# Reshaping an antibody interface with a bacterial type III effector

The target is a bacterial type III effector: MPITTFINKVKTNQSVSFDDTMHIINEHYQYTPTTFSNGLGDNSVTNAAGSNEGSCKIFAFAQLNQLDQQHTLNLFGDFYHQDVLNDPDGNDHQNIRNFMQYGWEGIQFSETNSLRLK

The starting antibody Fv, with VH and VL each numbered sequentially, is: VH: QVQLQQSGPRLVRPSQTLSLTCAISGDSVTSKSAIWSWIRQSPSRGLEWLGRTFLRSKWLNDYAVSVKSRITVNPDTSRNQFTLQLNSVTPEDTALYYCARIPLQDPDDTQPPEFYWGQGTLVTVSS VL: QSALTQPASVSGSPGQSITISCTGTSSDDVGMGFVNWYQQHPDKAPKVLLYEVSKRLSGVSSRFSGSKSGNTASLTISGLQAEDQADYHCSSSTSSNTYVFGGGTKLTVL

Here is the predicted structure of the unmutated complex.
């Protein structure tokens, strides 16, 4: 599937799974593990390069394609819609929970080339 | 070392309910990193995914369209196992049945996935 | 659910390379991005070789490689050996939270 077709599905709020998101990213991009931080102040978490690669890929992809906060959250599929939304006081999926609270202002990559088009 | 031990009858009559059990050792059925699945294999249809149960904020189930009206997959936390029930069986349900642990791909998990299969139970449906 | 199409059989000689294809039924089948490959010897449960199209599980020989182009995934076995004689299956997740398998491919090593 072309990237533009996938982005249009996301922007028109059509349902996508986490697997769908990973497929599009892995098909079209060369990934380089990158350190990134998520959140602001005392609640910020640092994701070392090579850790939490699903979140790293999603935030890099969404940033490159200028997706807003909600469309980016939808790329996580059921990890967002089930695990996080149905358990608002939970302590799992901290990258999703921090992004819900702090949005794009809390995302900082150490390098700007985590994903490059093939 | 996760191990999946299957049990259940080898012969079931048409119109009855096929019930199989998969006992888990080395992991918990409540593990949020696991998806507990049933798959069957026959010469005519090859491998066929039937359904799954797994724990998120609550227990979730997904079933193949072909069996959705007849299948139930349930966890049993007290015995650390999960079960398959397939109602109203016909000879076309004759197959080698496998239970499996399929890893849940988590956006924040970088470890290689771990797959485990039971040894299989050949179930014959005939009068 | 969509079926995945595999050739019914393939054959090769020791030392050769062979490729087994796995084709989805629609270009909108995004699930083809999480293709797994399984090896199954007679009377054994399937064993996962590759996940996420091309990633090898620990302990799987580097002779096994995977790729995807469009709606077709491929398993390539290089340096074919007698013990590679087995059935090979592909699987993919679907957008409706289900899984589908290919019909299987019997590999004969001549």
């Amino acid at each position: 599937m072309p990237i533009t077709t996938f982005i249009n599905k996301v922007k028109t709020n059509q349902s996508v799974s986490f697997d769908d998101t990973m497929h599009i990213i892995n098909e079209h991009y060369q990934y380089t593990p990158t350190t990134f931080s998520n959140g602001l102040g005392d609640n910020s978490v640092t994701n070392a390069a090579g850790s939490n690669e699903g979140s790293c890929k999603i935030f890099a992809f969404a940033q490159l394609n200028q997706l807003d906060q909600q469309h980016t959250l939808n790329l996580f599929g059921d990890f967002y819609h089930q695990d996080v939304l149905n358990d608002p006081d939970g302590n799992d999926h901290q990258n999703i929970r921090n992004f819900m609270q702090y949005g794009w202002e809390g995302i900082q990559f150490s390098e700007t080339n985590s994903l490059r088009l093939k | 070392q996760v191990q999946l031990q299957q049990s259940g009858p080898r012969l079931v009559r048409p119109s009855q309910t096929l019930s199989l059990t998969c006992a888990i050792s080395g992991d918990s059925v409540t593990s949020k990193s696991a998806i507990w699945s049933w798959i069957r294999q026959s010469p005519s249809r090859g491998l066929e995914w039937l359904g799954r149960t797994f724990l998120r904020s609550k227990w979730l189930n997904d079933y193949a369209v072909s069996v959705k009206s007849r299948i139930t997959v349930n966890p049993d936390t007290s015995r650390n196992q999960f079960t398959l029930q397939l109602n109203s069986v016909t000879p076309e349900d004759t197959a080698l049945y496998y239970c499996a642990r399929i890893p849940l791909q988590d956006p924040d998990d970088t470890q290689p996935p771990e797959f485990y299969w039971g040894q299989g139970t050949l179930v014959t449906v005939s009068s | 659910q969509s079926a995945l199409t595999q050739p019914a059989s393939v054959s090769g000689s020791p030392g050769q390379s062979i490729t087994i294809s796995c084709t989805g039924t629609s270009s909108d089948d995004v699930g083809m991005g999480f293709v797994n490959w399984y090896q199954q010897h007679p009377d054994k449960a399937p064993k996962v070789l590759l996940y996420e199209v091309s990633k090898r599980l620990s302990g799987v020989s580097s002779r096994f490689s995977g790729s995807k182009s469009g709606n077709t995934a491929s398993l390539t076995i290089s340096g074919l050996q007698a013990e590679d004689q087995a059935d090979y299956h592909c699987s993919s997740s679907t957008s409706s939270n289900t899984y589908v398998f290919g019909g299987g491919t019997k590999l004969t090593v001549l």

Every structure and outcome here reflects how a structure prediction model sees the interface, and none is a laboratory result.

## CDR-H3 and CDR-L1

The first step is VH Asp108Ser, in CDR-H3. The aspartate rests against target Asn52 and Asn95 and hydrogen-bonds to target Ser55 and Asn95. The mutation is expected to weaken binding greatly. The variant cannot be placed on the target with confidence, so there are no new contacts to read, but a short, uncharged serine probably cannot sustain the same polar network. The starting design remains the parent sequence, the best design so far and the basis for the next mutation.

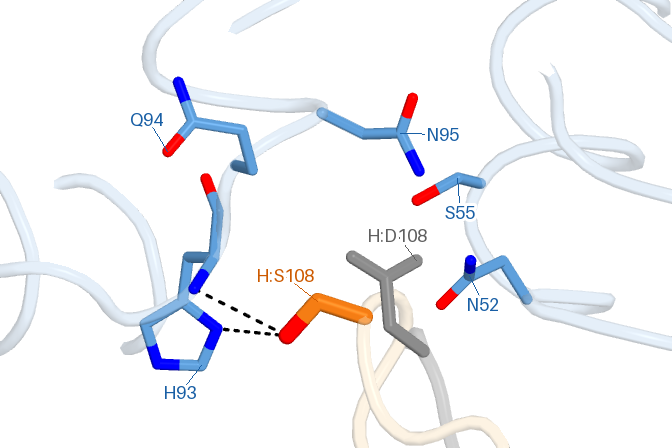
VH Asp108Ser is shown with the old side chain in gray, the new one in orange, and target residues including Asn52, Ser55 and Asn95 in blue. Only one of the repeated predictions is pictured each time, with dashes for its possible hydrogen bonds; some don't hold up in repeat predictions, and the text doesn't count them.

VL Gly33Asp adds a side chain in CDR-L1, where the glycine backbone hydrogen-bonds to target His23. The modeled complex suggests that this tightens binding relative to the parent sequence. Asp33 now bonds to His23 through its side chain, while VL Lys68 no longer leans on that histidine and VH Arg56 loses its packing against target Asp83. A carboxylate may simply be the better partner for the histidine. Asp33 is carried forward.

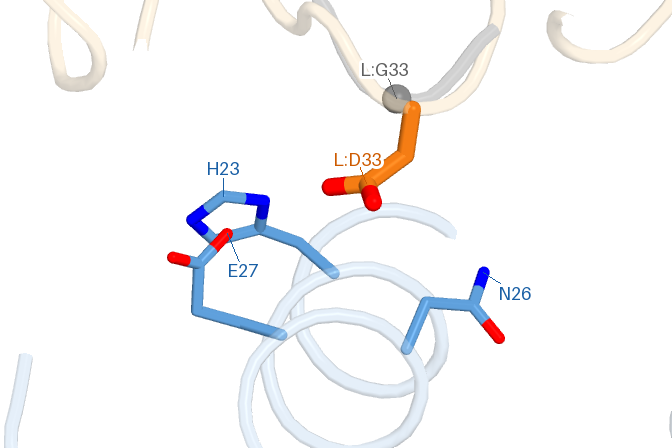
VL Gly33Asp is shown near target His23, Asn26 and Glu27, with the old binder laid onto the new pose.

In the same loop, VL Gly31Arg replaces a residue that makes no lasting contact with the target. According to the prediction, this variant binds far better than the parent sequence. Arg31 lies against target Asp19 and His23 and forms a salt bridge with target Asp20. Elsewhere, VL Asp33 gains a hydrogen bond to target Asn26, VH Arg56 and Ser57 meet target Gln82, and VL Phe34 loses touch with target Met22. The likely explanation is that a long, positive side chain reaches an acidic stretch of helix that glycine leaves unused. Arg31 joins the parent sequence.

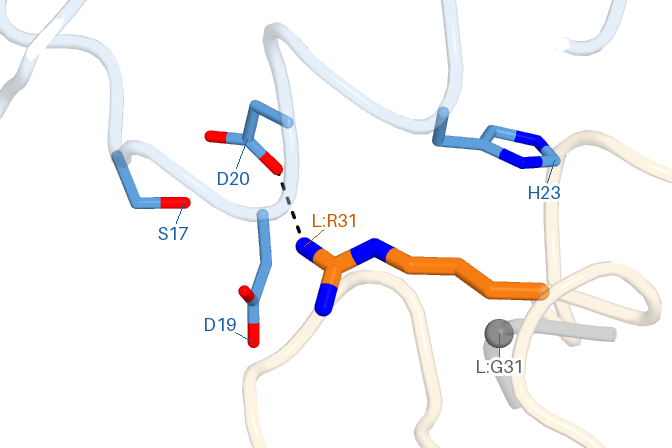
VL Gly31Arg is shown with target Ser17, Asp19, Asp20 and His23.

## The aromatic patch and the His23 helix

The next step is VH Gln105Met, at a CDR-H3 glutamine that only grazes target Phe18, Asp19 and Phe79. In the prediction, this mutant looks like a wash. Methionine settles against target Phe18, and contacts appear between VL Arg31 and target Asp20 and between VL Phe34 and target Met22. The contacts do not explain why this extra packing brings no gain. Gln105 stays.

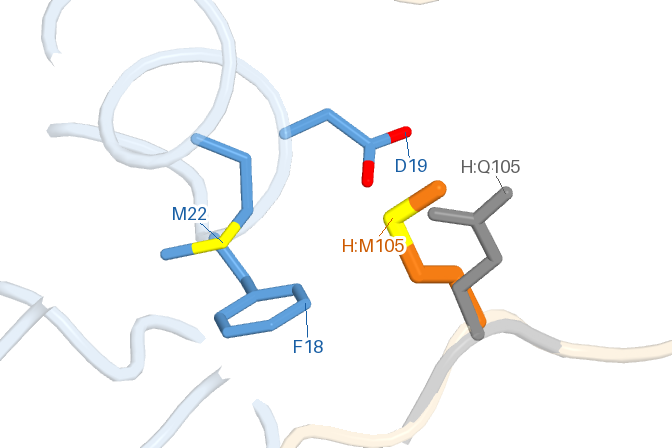
VH Gln105Met is shown with target Phe18, Asp19 and Met22.

VH Pro107Ser alters a residue nestled among target Phe18, Gly54, Phe76 and Phe79, with its backbone hydrogen-bonded to those of target Gly54 and Ser55. The mutation is expected to weaken binding sharply, and the model finds no reliable way to seat the variant. Proline offers a nonpolar ring and restricts the backbone, so a flexible, polar serine plausibly gives up both the fit and the loop shape. The parent sequence keeps Pro107.

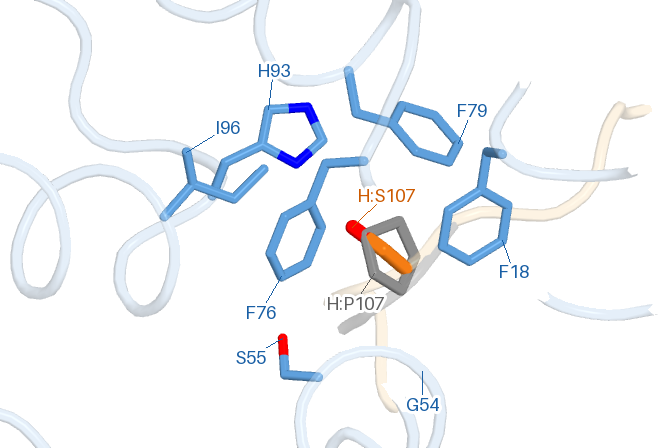
VH Pro107Ser is shown among target residues including Phe18, Gly54, Ser55, Phe76 and Phe79.

VL Asp33Leu exchanges the aspartate, which by now both touches and hydrogen-bonds to target His23 and Asn26, for a nonpolar residue of similar shape. The modeled complex suggests that this loosens binding considerably. Leucine contacts target Asn26 and Glu27 but makes neither hydrogen bond, and VL Phe34 shifts from target Asp19 to His23. This part of the helix appears to reward polar pairing more than bulk. Asp33 is retained.

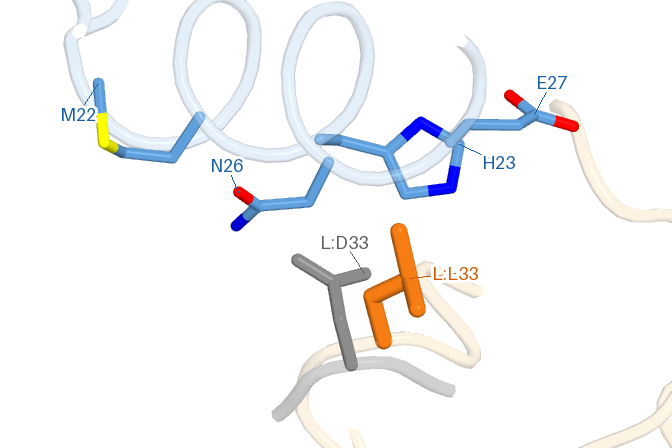
VL Asp33Leu is shown with target Met22, His23, Asn26 and Glu27.

## The polar site and the salt bridges

VH Asp108Tyr puts an aromatic ring in place of the aspartate that engages target Asn52, Ser55 and Asn95. According to the prediction, the variant binds far worse than the parent sequence. Tyrosine still touches target Asn52 and both contacts and hydrogen-bonds to target His93, but the bonds to Ser55 and Asn95 are gone. The ring is probably too large to sit where the carboxylate does, and its new bond seems a poor substitute. The mutation is set aside.

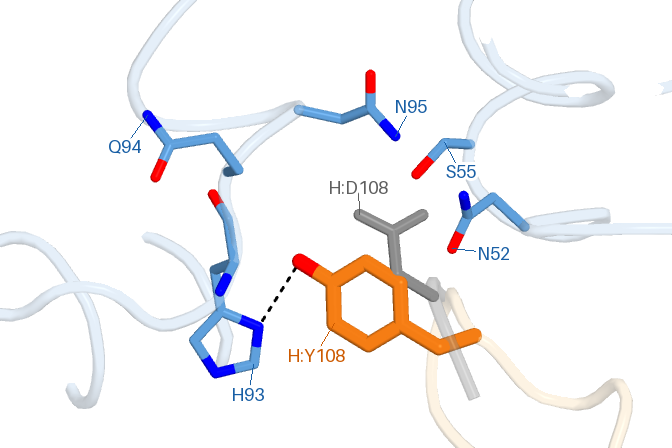
VH Asp108Tyr is shown with target Asn52, Ser55, His93, Gln94 and Asn95.

In CDR-H2, VH Arg56Thr shortens a side chain that lies along target Gln82 and Asp83 and forms a salt bridge with the latter. As modeled, this mutant looks like a step backward. Threonine only brushes those two residues. Across the interface, target Glu27 gains a salt bridge with VL Lys68 but also sits close to the like-charged VL Asp33. Losing the arginine's reach and charge is the simplest explanation, and Arg56 stays.

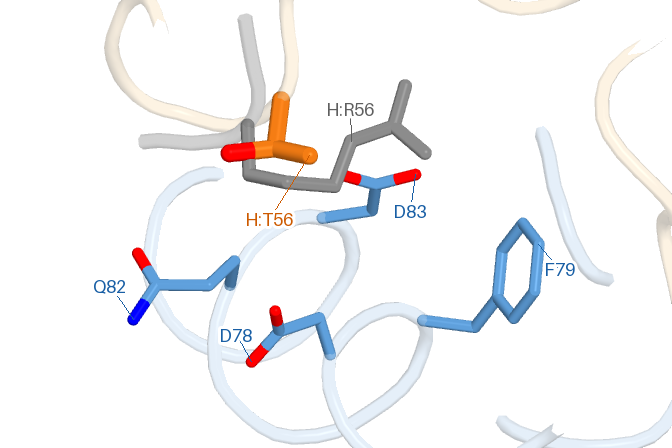
VH Arg56Thr is shown with target Asp78, Phe79, Gln82 and Asp83.

VL Arg31Gln puts a neutral amide where arginine contacts target Asp19 and His23 and pairs with target Asp20. The mutation is expected to weaken binding. Glutamine scarcely reaches Asp19, and the salt bridge disappears. VH Arg56 and Ser57 also lose their hold on target Gln82, although Arg56 picks up target Phe79 and VH Lys32 forms a salt bridge with target Asp92. Taken with the glycine result, this suggests that position 31 needs positive charge as well as length. Arg31 is kept.

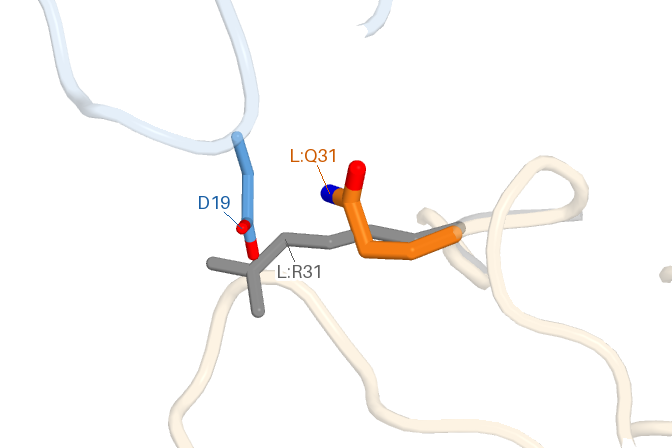
VL Arg31Gln is shown beside target Asp19, with the old binder laid onto the new pose.

## The VH loops around target Phe79 and Ser55

VH Asp106Met changes a CDR-H3 aspartate that leans on target Phe79. The modeled complex suggests that the mutation tightens binding relative to the parent sequence. Methionine touches the same phenylalanine, and no other contact changes. The gain therefore probably comes from better-matched chemistry: a flexible, sulfur-containing side chain suits an aromatic ring, whereas a carboxylate pays to shed water beside one. Met106 is carried forward.

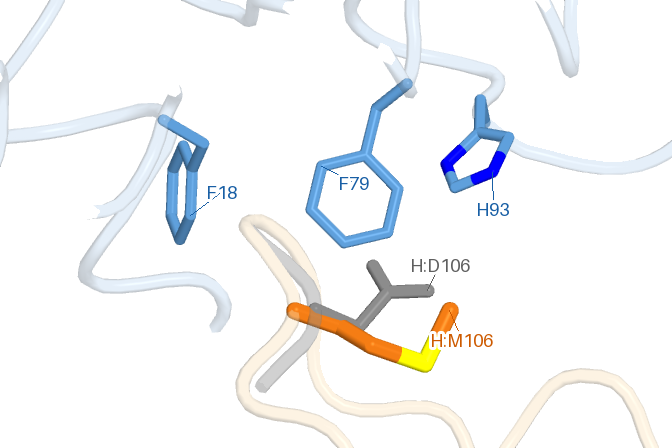
VH Asp106Met is shown with target Phe18, Phe79 and His93.

VH Arg56Trp places an indole ring where arginine meets target Gln82 and pairs with target Asp83. According to the prediction, this variant binds far worse than the parent sequence. No trustworthy pose emerges, so its contacts cannot supply a reason. Like threonine, tryptophan cannot form the salt bridge, and its rigid bulk may add a problem of fit. The parent sequence is unchanged.

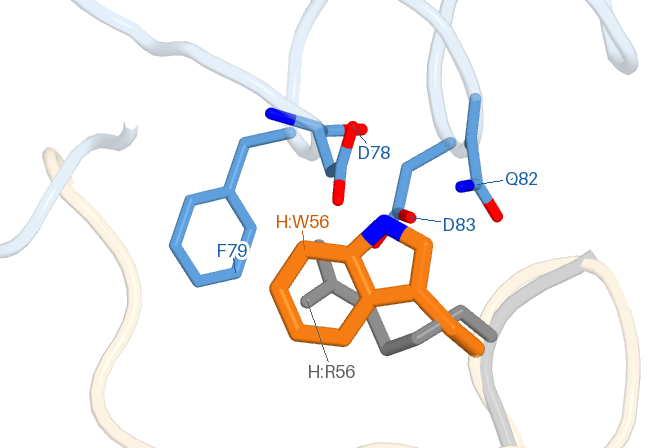
VH Arg56Trp is shown near target Asp78, Phe79, Gln82 and Asp83, with the variant laid onto the earlier design's pose.

VH Asp108Thr substitutes a branched, hydroxyl-bearing residue for the aspartate that touches target Asn52 and bonds to target Ser55 and Asn95. In the model, this mutant looks like a major setback. Threonine hydrogen-bonds to target His93 instead. Its neighbor VH Pro107 loses the backbone bond to target Gly54, while gaining a bond to target Ser55 and a contact with His93. With serine, tyrosine and threonine all faring badly, it seems that a hydroxyl cannot stand in for this carboxylate. Asp108 remains.

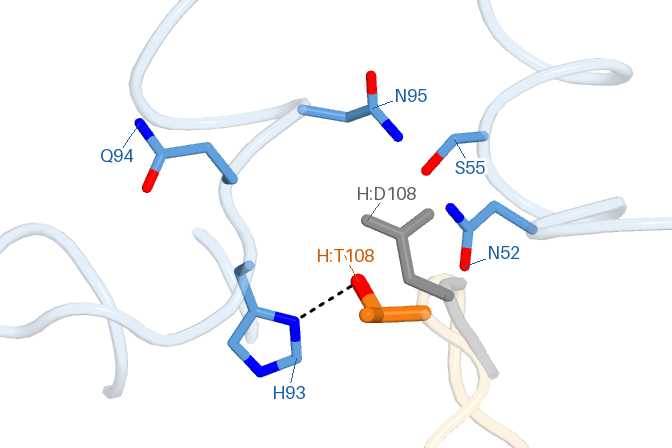
VH Asp108Thr is shown with target Asn52, Ser55, His93, Gln94 and Asn95.

VH Pro107Ala leaves a methyl group where the proline ring meets target Gly54 and the three target phenylalanines. The mutation is expected to weaken binding. Alanine preserves both backbone hydrogen bonds and the contacts with target Phe18, Gly54 and Phe76, but it no longer reaches Phe79. Being small and nonpolar, it probably fits better than serine while still lacking proline's surface and stiffness. It is not adopted.

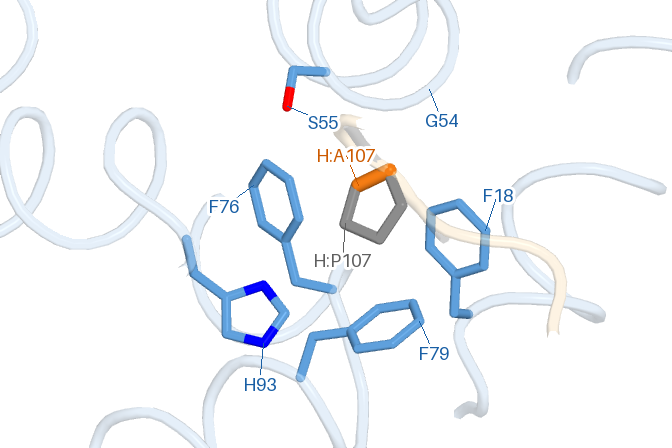
VH Pro107Ala is shown among target residues including Phe18, Gly54, Ser55, Phe76 and Phe79.

VH Pro107Val brings a branched side chain into the same aromatic cluster, where the proline backbone bonds to target Gly54 and Ser55. The modeled complex suggests that this loosens binding greatly. Valine touches all four of proline's packing partners, yet the backbone bond to Ser55 is lost. VH Asp108 gains a bond to that serine's backbone and stops resting on target Asn95, while VH Asp109 meets target Ser51. Branching next to the backbone may push the loop out of register, which hydrophobic contact alone would not repair. Pro107 stays.

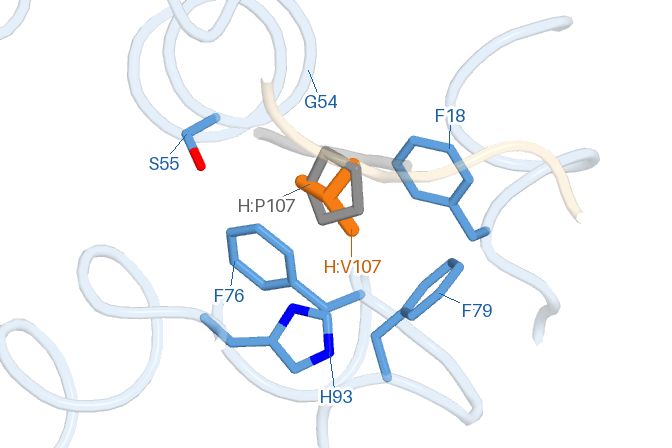
VH Pro107Val is shown with target Phe18, Gly54, Ser55, Phe76, Phe79 and His93.

## The whole interface

The best design of the series combines VL Gly31Arg, VL Gly33Asp and VH Asp106Met. It is predicted to bind far better than the starting design, and its interface is modeled with confidence.

Its sequence is: VH: QVQLQQSGPRLVRPSQTLSLTCAISGDSVTSKSAIWSWIRQSPSRGLEWLGRTFLRSKWLNDYAVSVKSRITVNPDTSRNQFTLQLNSVTPEDTALYYCARIPLQMPDDTQPPEFYWGQGTLVTVSS VL: QSALTQPASVSGSPGQSITISCTGTSSDDVRMDFVNWYQQHPDKAPKVLLYEVSKRLSGVSSRFSGSKSGNTASLTISGLQAEDQADYHCSSSTSSNTYVFGGGTKLTVL

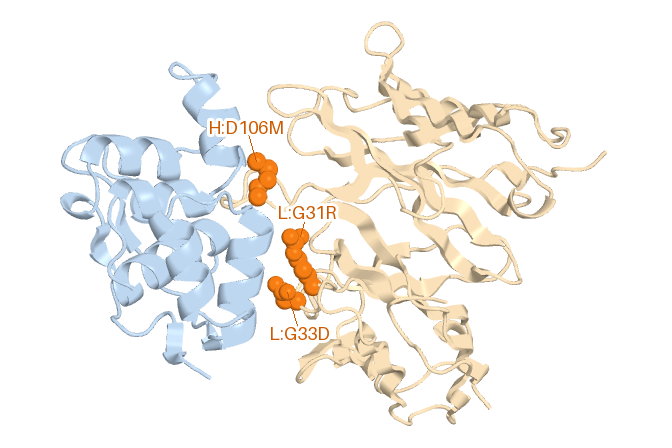
The whole final complex is shown with the target in pale blue, the binder in pale orange, and the side chains that differ from the start as orange spheres.

The predictions favor a binder anchored by VH Pro107 and Asp108. The proline fits among target Phe18, Phe76 and Phe79 while presenting its backbone to target Gly54 and Ser55, and the aspartate bonds to target Ser55 and Asn95. Beside them, VH position 106 does better with nonpolar methionine than with aspartate against target Phe79, whereas methionine at VH position 105 offers no advantage over glutamine.

Around this core, the predictions favor complementary charges and hydrogen bonds: arginine at VH position 56 for target Asp83, arginine at VL position 31 for target Asp19 and Asp20, and aspartate at VL position 33 for target His23 and Asn26. They argue against neutral replacements for either arginine, a hydrophobic residue at VL position 33, hydroxyl-bearing substitutes for VH Asp108, and replacing VH Pro107, even with a residue that touches the same neighbors.